Nanobody design against a bacterial fumarylacetoacetate hydrolase

Target, a bacterial fumarylacetoacetate hydrolase: MKWILLVLGLCLSTLSQAASEQFVRYEYQGAVSYGQLKQNRIYPVVGDLFGQYSVSASSLKQSVVRILLPVEPEKVFAVGMNFASHIASPSSKPPPLFLKLPSSLILSGEPVLVPEGASNVHFEGELVLIIGKEVRNIDEQQAREAIFGVTVGNDITERSWQGRDLQWLRAKAADGFGPIASTITRGVDYENLVLTTRLNGNIVQQENTQNMIHSPTKVVSYLSKYFTLKPGDLIFMGTPGRTKALKNNDVVSVAIDGIGEVSNTMKF

Starting nanobody, numbered sequentially along the chain: QVQLVESGGGLVQPGRSLRLSCAASGYTLFLHKSAWYRQAPGKQRELVASIFSNGNTNYADSVKGRFTISRDNGKNTVYLQMNSLKPEDTAVYYCNVYAGEYWGQGTQVTVSS

Predicted complex (target, then binder):
Amino acid sequence: MKWILLVLGLCLSTLSQAASEQFVRYEYQGAVSYGQLKQNRIYPVVGDLFGQYSVSASSLKQSVVRILLPVEPEKVFAVGMNFASHIASPSSKPPPLFLKLPSSLILSGEPVLVPEGASNVHFEGELVLIIGKEVRNIDEQQAREAIFGVTVGNDITERSWQGRDLQWLRAKAADGFGPIASTITRGVDYENLVLTTRLNGNIVQQENTQNMIHSPTKVVSYLSKYFTLKPGDLIFMGTPGRTKALKNNDVVSVAIDGIGEVSNTMKF
Amino acid sequence: QVQLVESGGGLVQPGRSLRLSCAASGYTLFLHKSAWYRQAPGKQRELVASIFSNGNTNYADSVKGRFTISRDNGKNTVYLQMNSLKPEDTAVYYCNVYAGEYWGQGTQVTVSS
């Protein structure tokens, strides 16, 4: 597709995005359900979103629901050093893998309450994979089938703790250090998406996910050698480019057009 | 295609009020952050106010207590109520949605006697 078709491909990308499916997890009248998001309304999912389901023809207004975390993961994995633009030199080593905790996850609009003693806190905008099948010891083709969909997240990191501590536990997994968008998106080429992080409206990261050193299927296949992956498990796929320290009242936003966005105010 | 149309700007005297509107089409405000930015001549664009998908708000210190951001998801519209306007509020005001992915064309606000 030529560059002129890339401008007209904005329209083609819009048509491609219109073919995608978006889901949210919500509470309505005390009950938690999944729903398909269409045209500012929520169509309840009947059945198991990660198995057999149908979508109700009846819908709810967004004003009557409370949006929840997109999943309740057992495990939250993350990939370090997965963009050449983020590291000083190319690496032939396998990507470092680490954990965030399910308890670190927050939604858009919730403040990041930075723990006492943290002073060097950075944003890390990332594509996030959502696992949809229970799998172990799978190849890359099977891994593609195990990826239910994608969202966006912010792998917030305290750099001083990261450099000092033996394990990146408090540095990566403190409460609020895992902002995540509420939408689950299916039917997109998640290896060809533009991720943008903005700090107070200014672009501070922008890169195509095609530039990931280790692909989603490779990472999922690798993890499945050691862990049973389960529906709702998350994988943060690494951050592009350079980062910098955040200050009190900074507003950080991570977005991929047609996928989702998550925005949070930093509170020190 | 997402389109944002700002309105409500104009010339006003200090101490008066204006209400800016930003009507969005081809886009749902429901799950996304919306914001107003402003750019005075010769200055960099600055964040004025944000309203997050959960309804929480954030304001620049220079406008706290005077400006109020709100939205009507049913009308797909974001508002900025600007009270007690000062000459230093003179700027082009831009609506911004989807955490900065989409921008309006801007509306001029001029505060002078």

All structures and effects described here come from computational prediction of the binding interface, not from measurement.

The first design carries Leu31Val, which is expected to hurt binding severely. In the starting nanobody, Leu31 of CDR1 rests against the target's Leu37 and Ile67. With valine, the prediction finds no reliable way to dock the nanobody. The shorter side chain may fail to reach this hydrophobic patch.

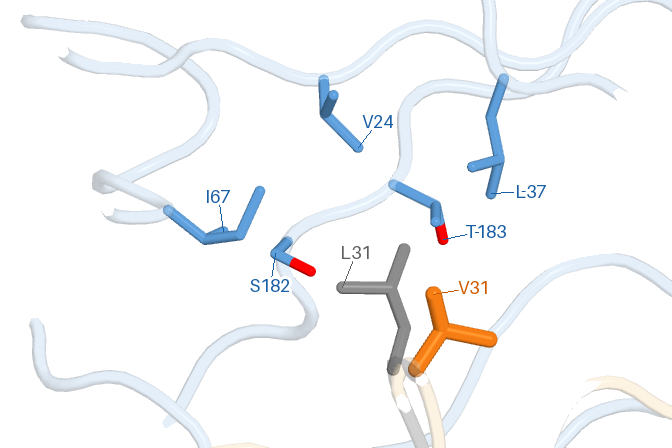
Leu31Val overlaid on the earlier pose near target Leu37 and Ile67, with the old side chain gray, the new one orange and target residues blue. Here and below, any dashes link polar atoms that lie close in one sampled model; the text goes by what most predictions agree on, which may be fewer bonds.

Tyr98Ile, in CDR3, is also expected to hurt a great deal. The tyrosine lies along the target from Ala255 to Glu261 and hydrogen bonds to the backbone of Ile256, Gly258, Ile259 and Gly260. Isoleucine has neither the ring nor the hydroxyl, which may be why the complex no longer has a well-defined arrangement.

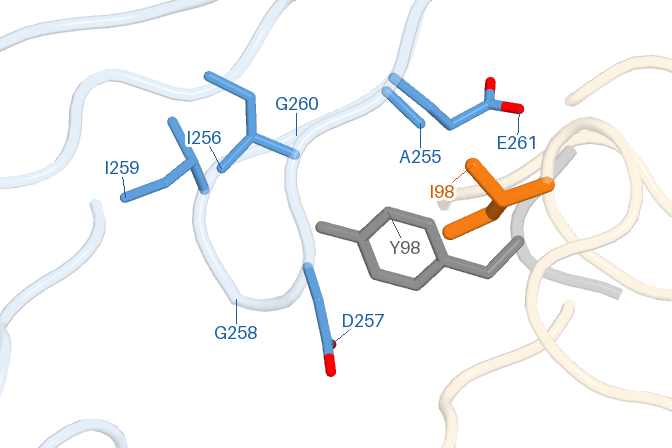
Tyr98Ile overlaid on the earlier pose, beside target residues Ala255 to Glu261.

With Leu31Phe, the design is expected to suffer heavily. Phenylalanine is hydrophobic like the leucine that touches target Leu37 and Ile67, yet it yields no dependable binding mode. Since both a smaller and a larger side chain fare badly, this spot probably selects for shape as well as greasiness.

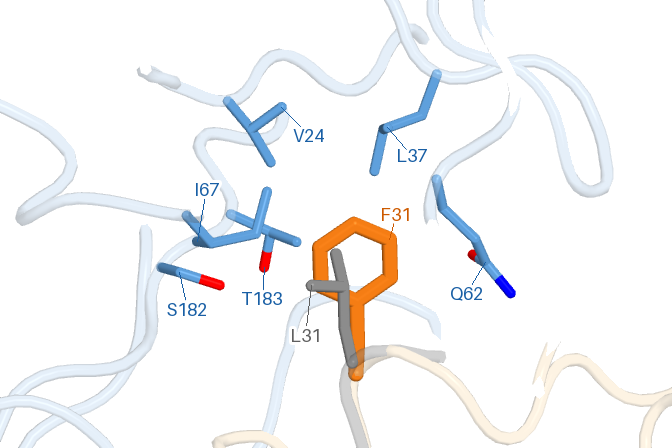
Leu31Phe with target Leu37, Gln62 and Ile67 among the surrounding residues.

In CDR2, Asn56Ser is expected to do major harm. Asn56 hydrogen bonds to the backbone of target Gly109, and with serine the nanobody's placement becomes uncertain. Serine can form hydrogen bonds too, but it may be too short to make this one.

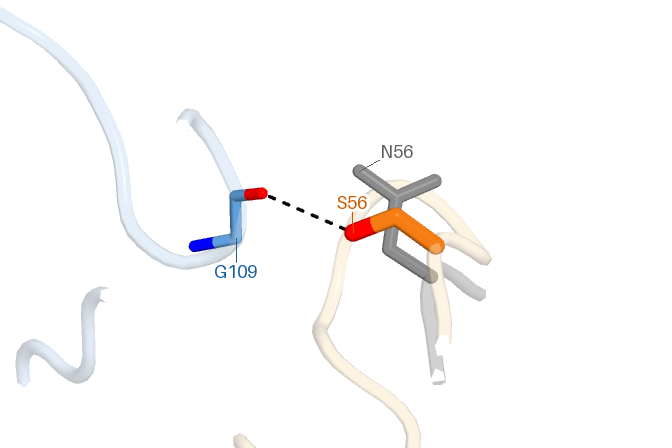
Asn56Ser next to target Gly109.

Asn56Ala is likewise expected to hurt badly. A methyl group cannot replace the amide's hydrogen bond to target Gly109, and no convincing complex emerges. Together with the serine result, this suggests that the bond helps to position CDR2.

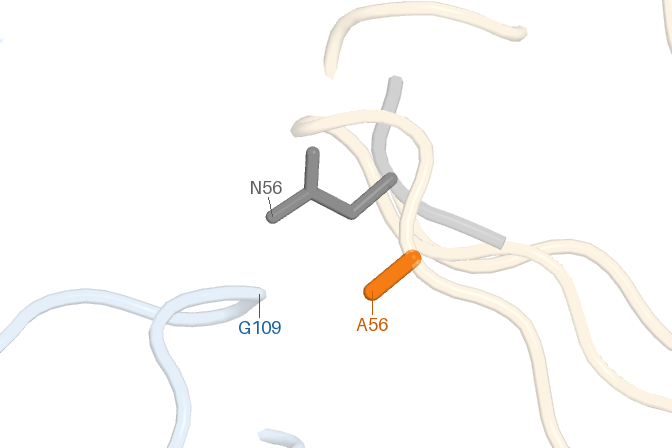
Asn56Ala and target Gly109.

A large loss in binding is expected from Asn54Phe. Asn54, also in CDR2, sits against target Gly109, whereas the phenylalanine version has no trustworthy docked position. A bulky, nonpolar ring may be a poor match for a place so close to the target's backbone.

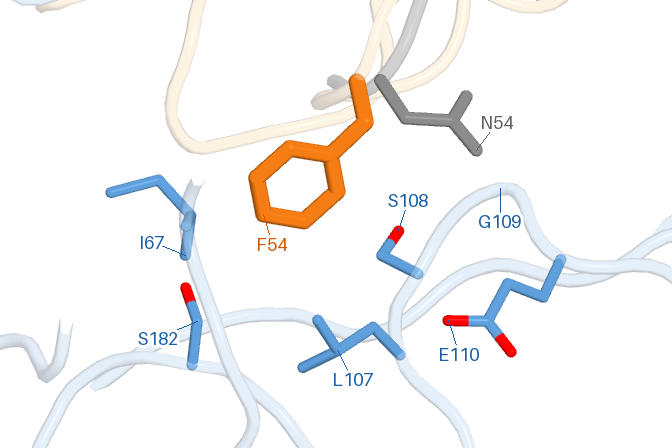
Asn54Phe overlaid on the earlier pose, near target Ser108, Gly109 and Glu110.

Phe30Tyr is expected to hurt sharply. Phe30 of CDR1 nestles among the target's Leu37, Ile42, Gln62 and Ile67. Tyrosine adds only a hydroxyl, but the predicted binding mode becomes unreliable. That polar group may lack room or a partner in these mostly hydrophobic surroundings.

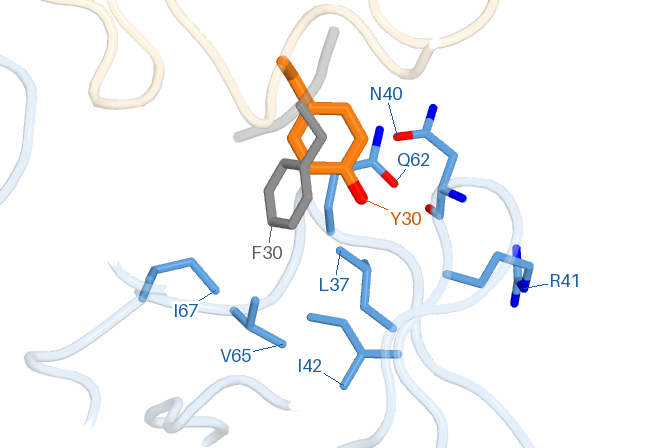
Phe30Tyr overlaid on the earlier pose, among target Leu37, Ile42, Gln62 and Ile67.

Tyr102Asn, in CDR3, is expected to help greatly. Tyr102 hydrogen bonds to target Asp257, while the asparagine makes no consistent contact with the target. Elsewhere, framework Leu47 gains a contact with target Asn200, framework Tyr37 loses its hydrogen bond to the backbone of target Gly201, and the nanobody's Ala99 loses both its packing and its backbone hydrogen bond with target Glu261.

These contacts do not explain the gain, though the smaller residue may let CDR3 settle more comfortably. This becomes the best design so far, and Tyr102Asn is carried forward.

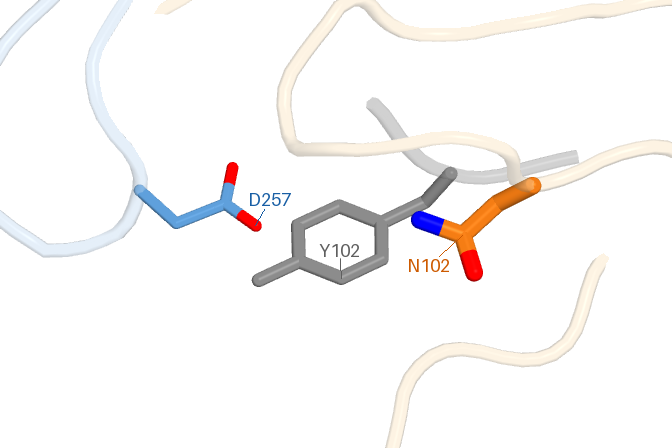
Tyr102Asn shown with target Asp257.

Adding Ser53Tyr to the best design so far is expected to hurt. Ser53 of CDR2 only grazes target Ser108, while tyrosine lies against both Ser108 and Ile67. At the same time, the nanobody's Leu31 loses contact with target Leu37. The ring may win its new contacts by disturbing the fit of CDR1, and the mutation is dropped.

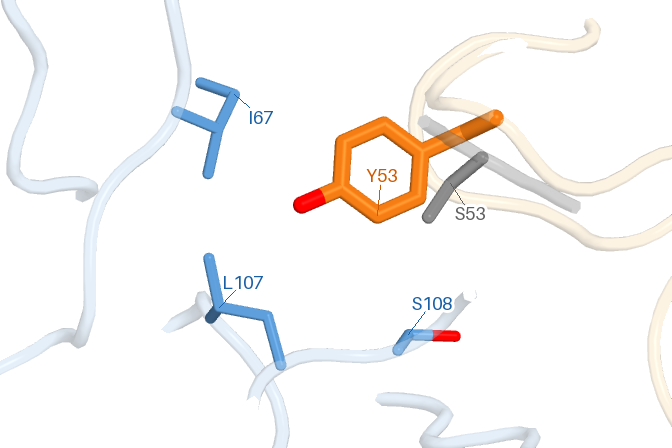
Ser53Tyr beside target Ile67, Leu107 and Ser108.

Asn58Thr is expected to hurt considerably. In the best design so far, Asn58 of CDR2 hydrogen bonds to target Asn249 and leans on Val251. With threonine, the prediction cannot place the nanobody with any certainty. The branched side chain is still polar, but probably lacks the amide's reach and geometry.

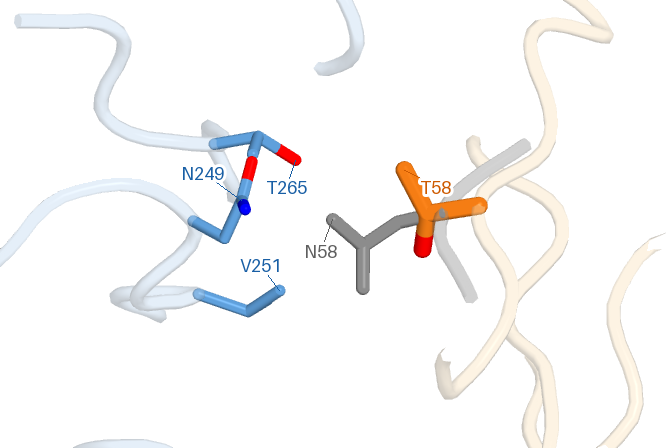
Asn58Thr with target Asn249, Val251 and Thr265.

For Asn56Tyr, the expected damage is large. The asparagine still hydrogen bonds to the backbone of target Gly109 in the best design so far, and replacing it with tyrosine leaves no credible docking. Extra bulk seems no better than a shorter side chain at standing in for the amide.

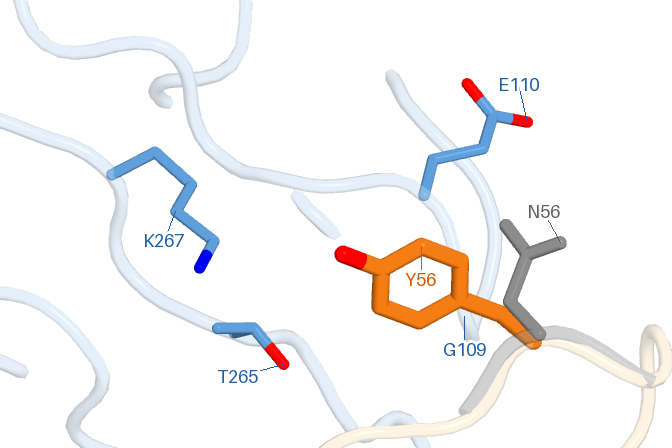
Asn56Tyr overlaid on the earlier pose, near target Gly109, Glu110, Thr265 and Lys267.

Tyr98Arg is expected to hurt substantially. In the model of the best design so far, Tyr98 simply rests against target Glu261. Arginine might seem suited to that acidic neighbor, yet it gives no well-supported complex. As isoleucine also fares badly here, the site may need tyrosine's flat ring, its hydroxyl or both.

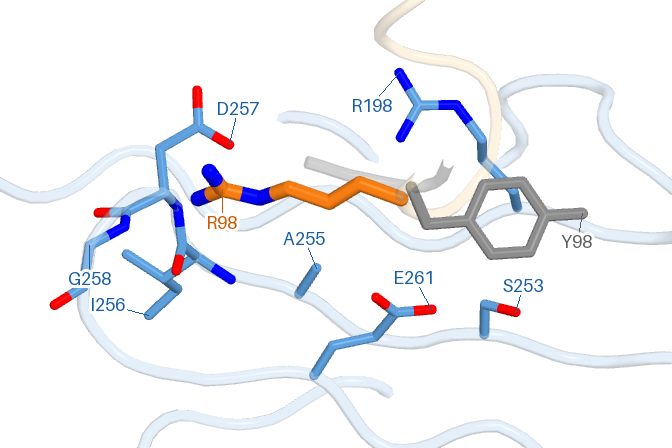
Tyr98Arg overlaid on the earlier pose, near target Arg198, Asp257 and Glu261.

Ser53Pro is expected to help. Where serine hardly reaches target Ser108, proline sits against it, and the nanobody's Ala99 regains its packing with target Glu261. Proline may steady the CDR2 turn and fill a small gap without the bulk of tyrosine. The mutation is kept alongside Tyr102Asn, giving a new best design so far.

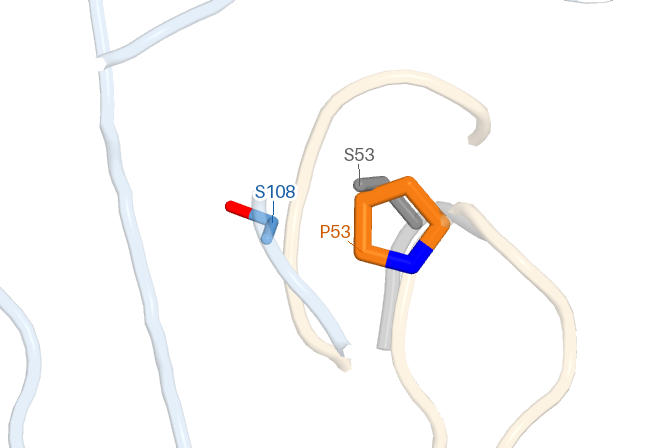
Ser53Pro against target Ser108.

Asn56His is expected to set binding back a long way. Histidine can donate and accept hydrogen bonds, but swapping it for the asparagine that bonds to target Gly109 leaves the docking unresolved. With serine, alanine and tyrosine faring just as poorly, the position appears to need asparagine's particular length and geometry.

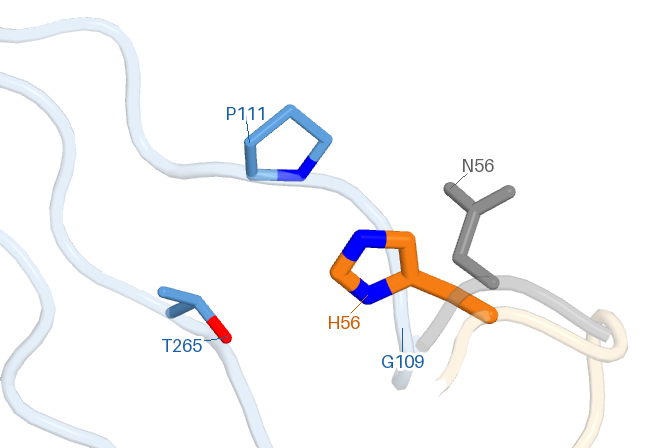
Asn56His near target Gly109, Pro111 and Thr265.

In CDR3, Gly100Tyr is expected to hurt markedly. Gly100 uses its backbone to hydrogen bond with target Arg198, and the tyrosine version has no reliable bound arrangement. A large side chain may crowd the contact or prevent a backbone bend that glycine adopts easily.

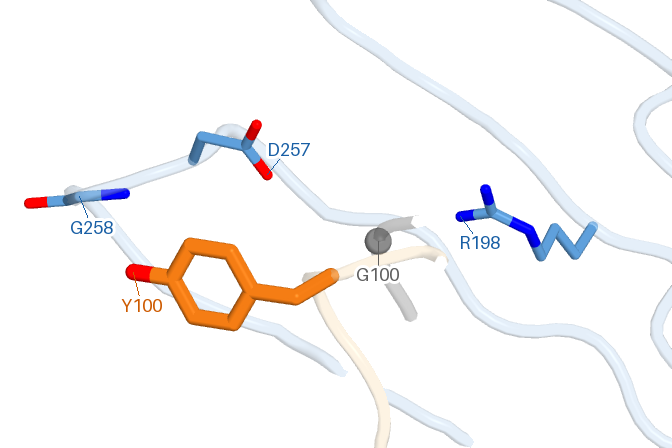
Gly100Tyr overlaid on the earlier pose, near target Arg198, Asp257 and Gly258.

The best design overall is Ser53Pro/Tyr102Asn. It has a confidently predicted interface and is expected to bind much better than the starting nanobody.

Its sequence is: QVQLVESGGGLVQPGRSLRLSCAASGYTLFLHKSAWYRQAPGKQRELVASIFPNGNTNYADSVKGRFTISRDNGKNTVYLQMNSLKPEDTAVYYCNVYAGENWGQGTQVTVSS

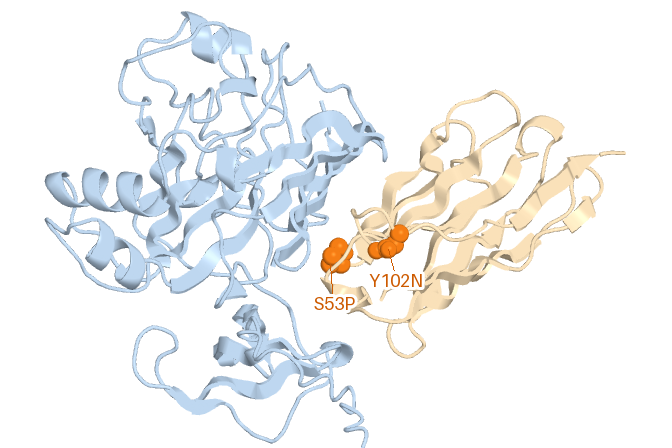
The whole final complex, with the target pale blue, the nanobody pale orange and the side chains changed from the start as orange spheres.

Against this target, the predictions favor closely fitted hydrophobic side chains in CDR1: phenylalanine at 30 and leucine at 31, on the patch around target Leu37 and Ile67. In CDR2 they favor a compact proline at 53 against target Ser108, and asparagines at 54, 56 and 58. In the best design, the first two hydrogen bond to the backbone of target Gly109, and the third to target Asn249 and Thr265. The nanobody's Lys33 and Phe52 both cover target Val251 and Ser263, though neither is varied here.

In CDR3, the predictions favor tyrosine at 98, which now bonds to target Asp257, and glycine at 100. The backbones of Ala99 and Gly100 hold target Arg198, as does a salt bridge from the unvaried Glu101. Position 102 does better with asparagine than with tyrosine, even without a steady contact.

The predictions disfavor new aromatic bulk at 31, 53, 54, 56 and 100, and replacing Tyr98 with isoleucine or arginine. They also warn against seemingly mild swaps such as Phe30Tyr, Leu31Val, Asn56Ser and Asn58Thr, which suggests that exact fit matters more here than broad chemical similarity.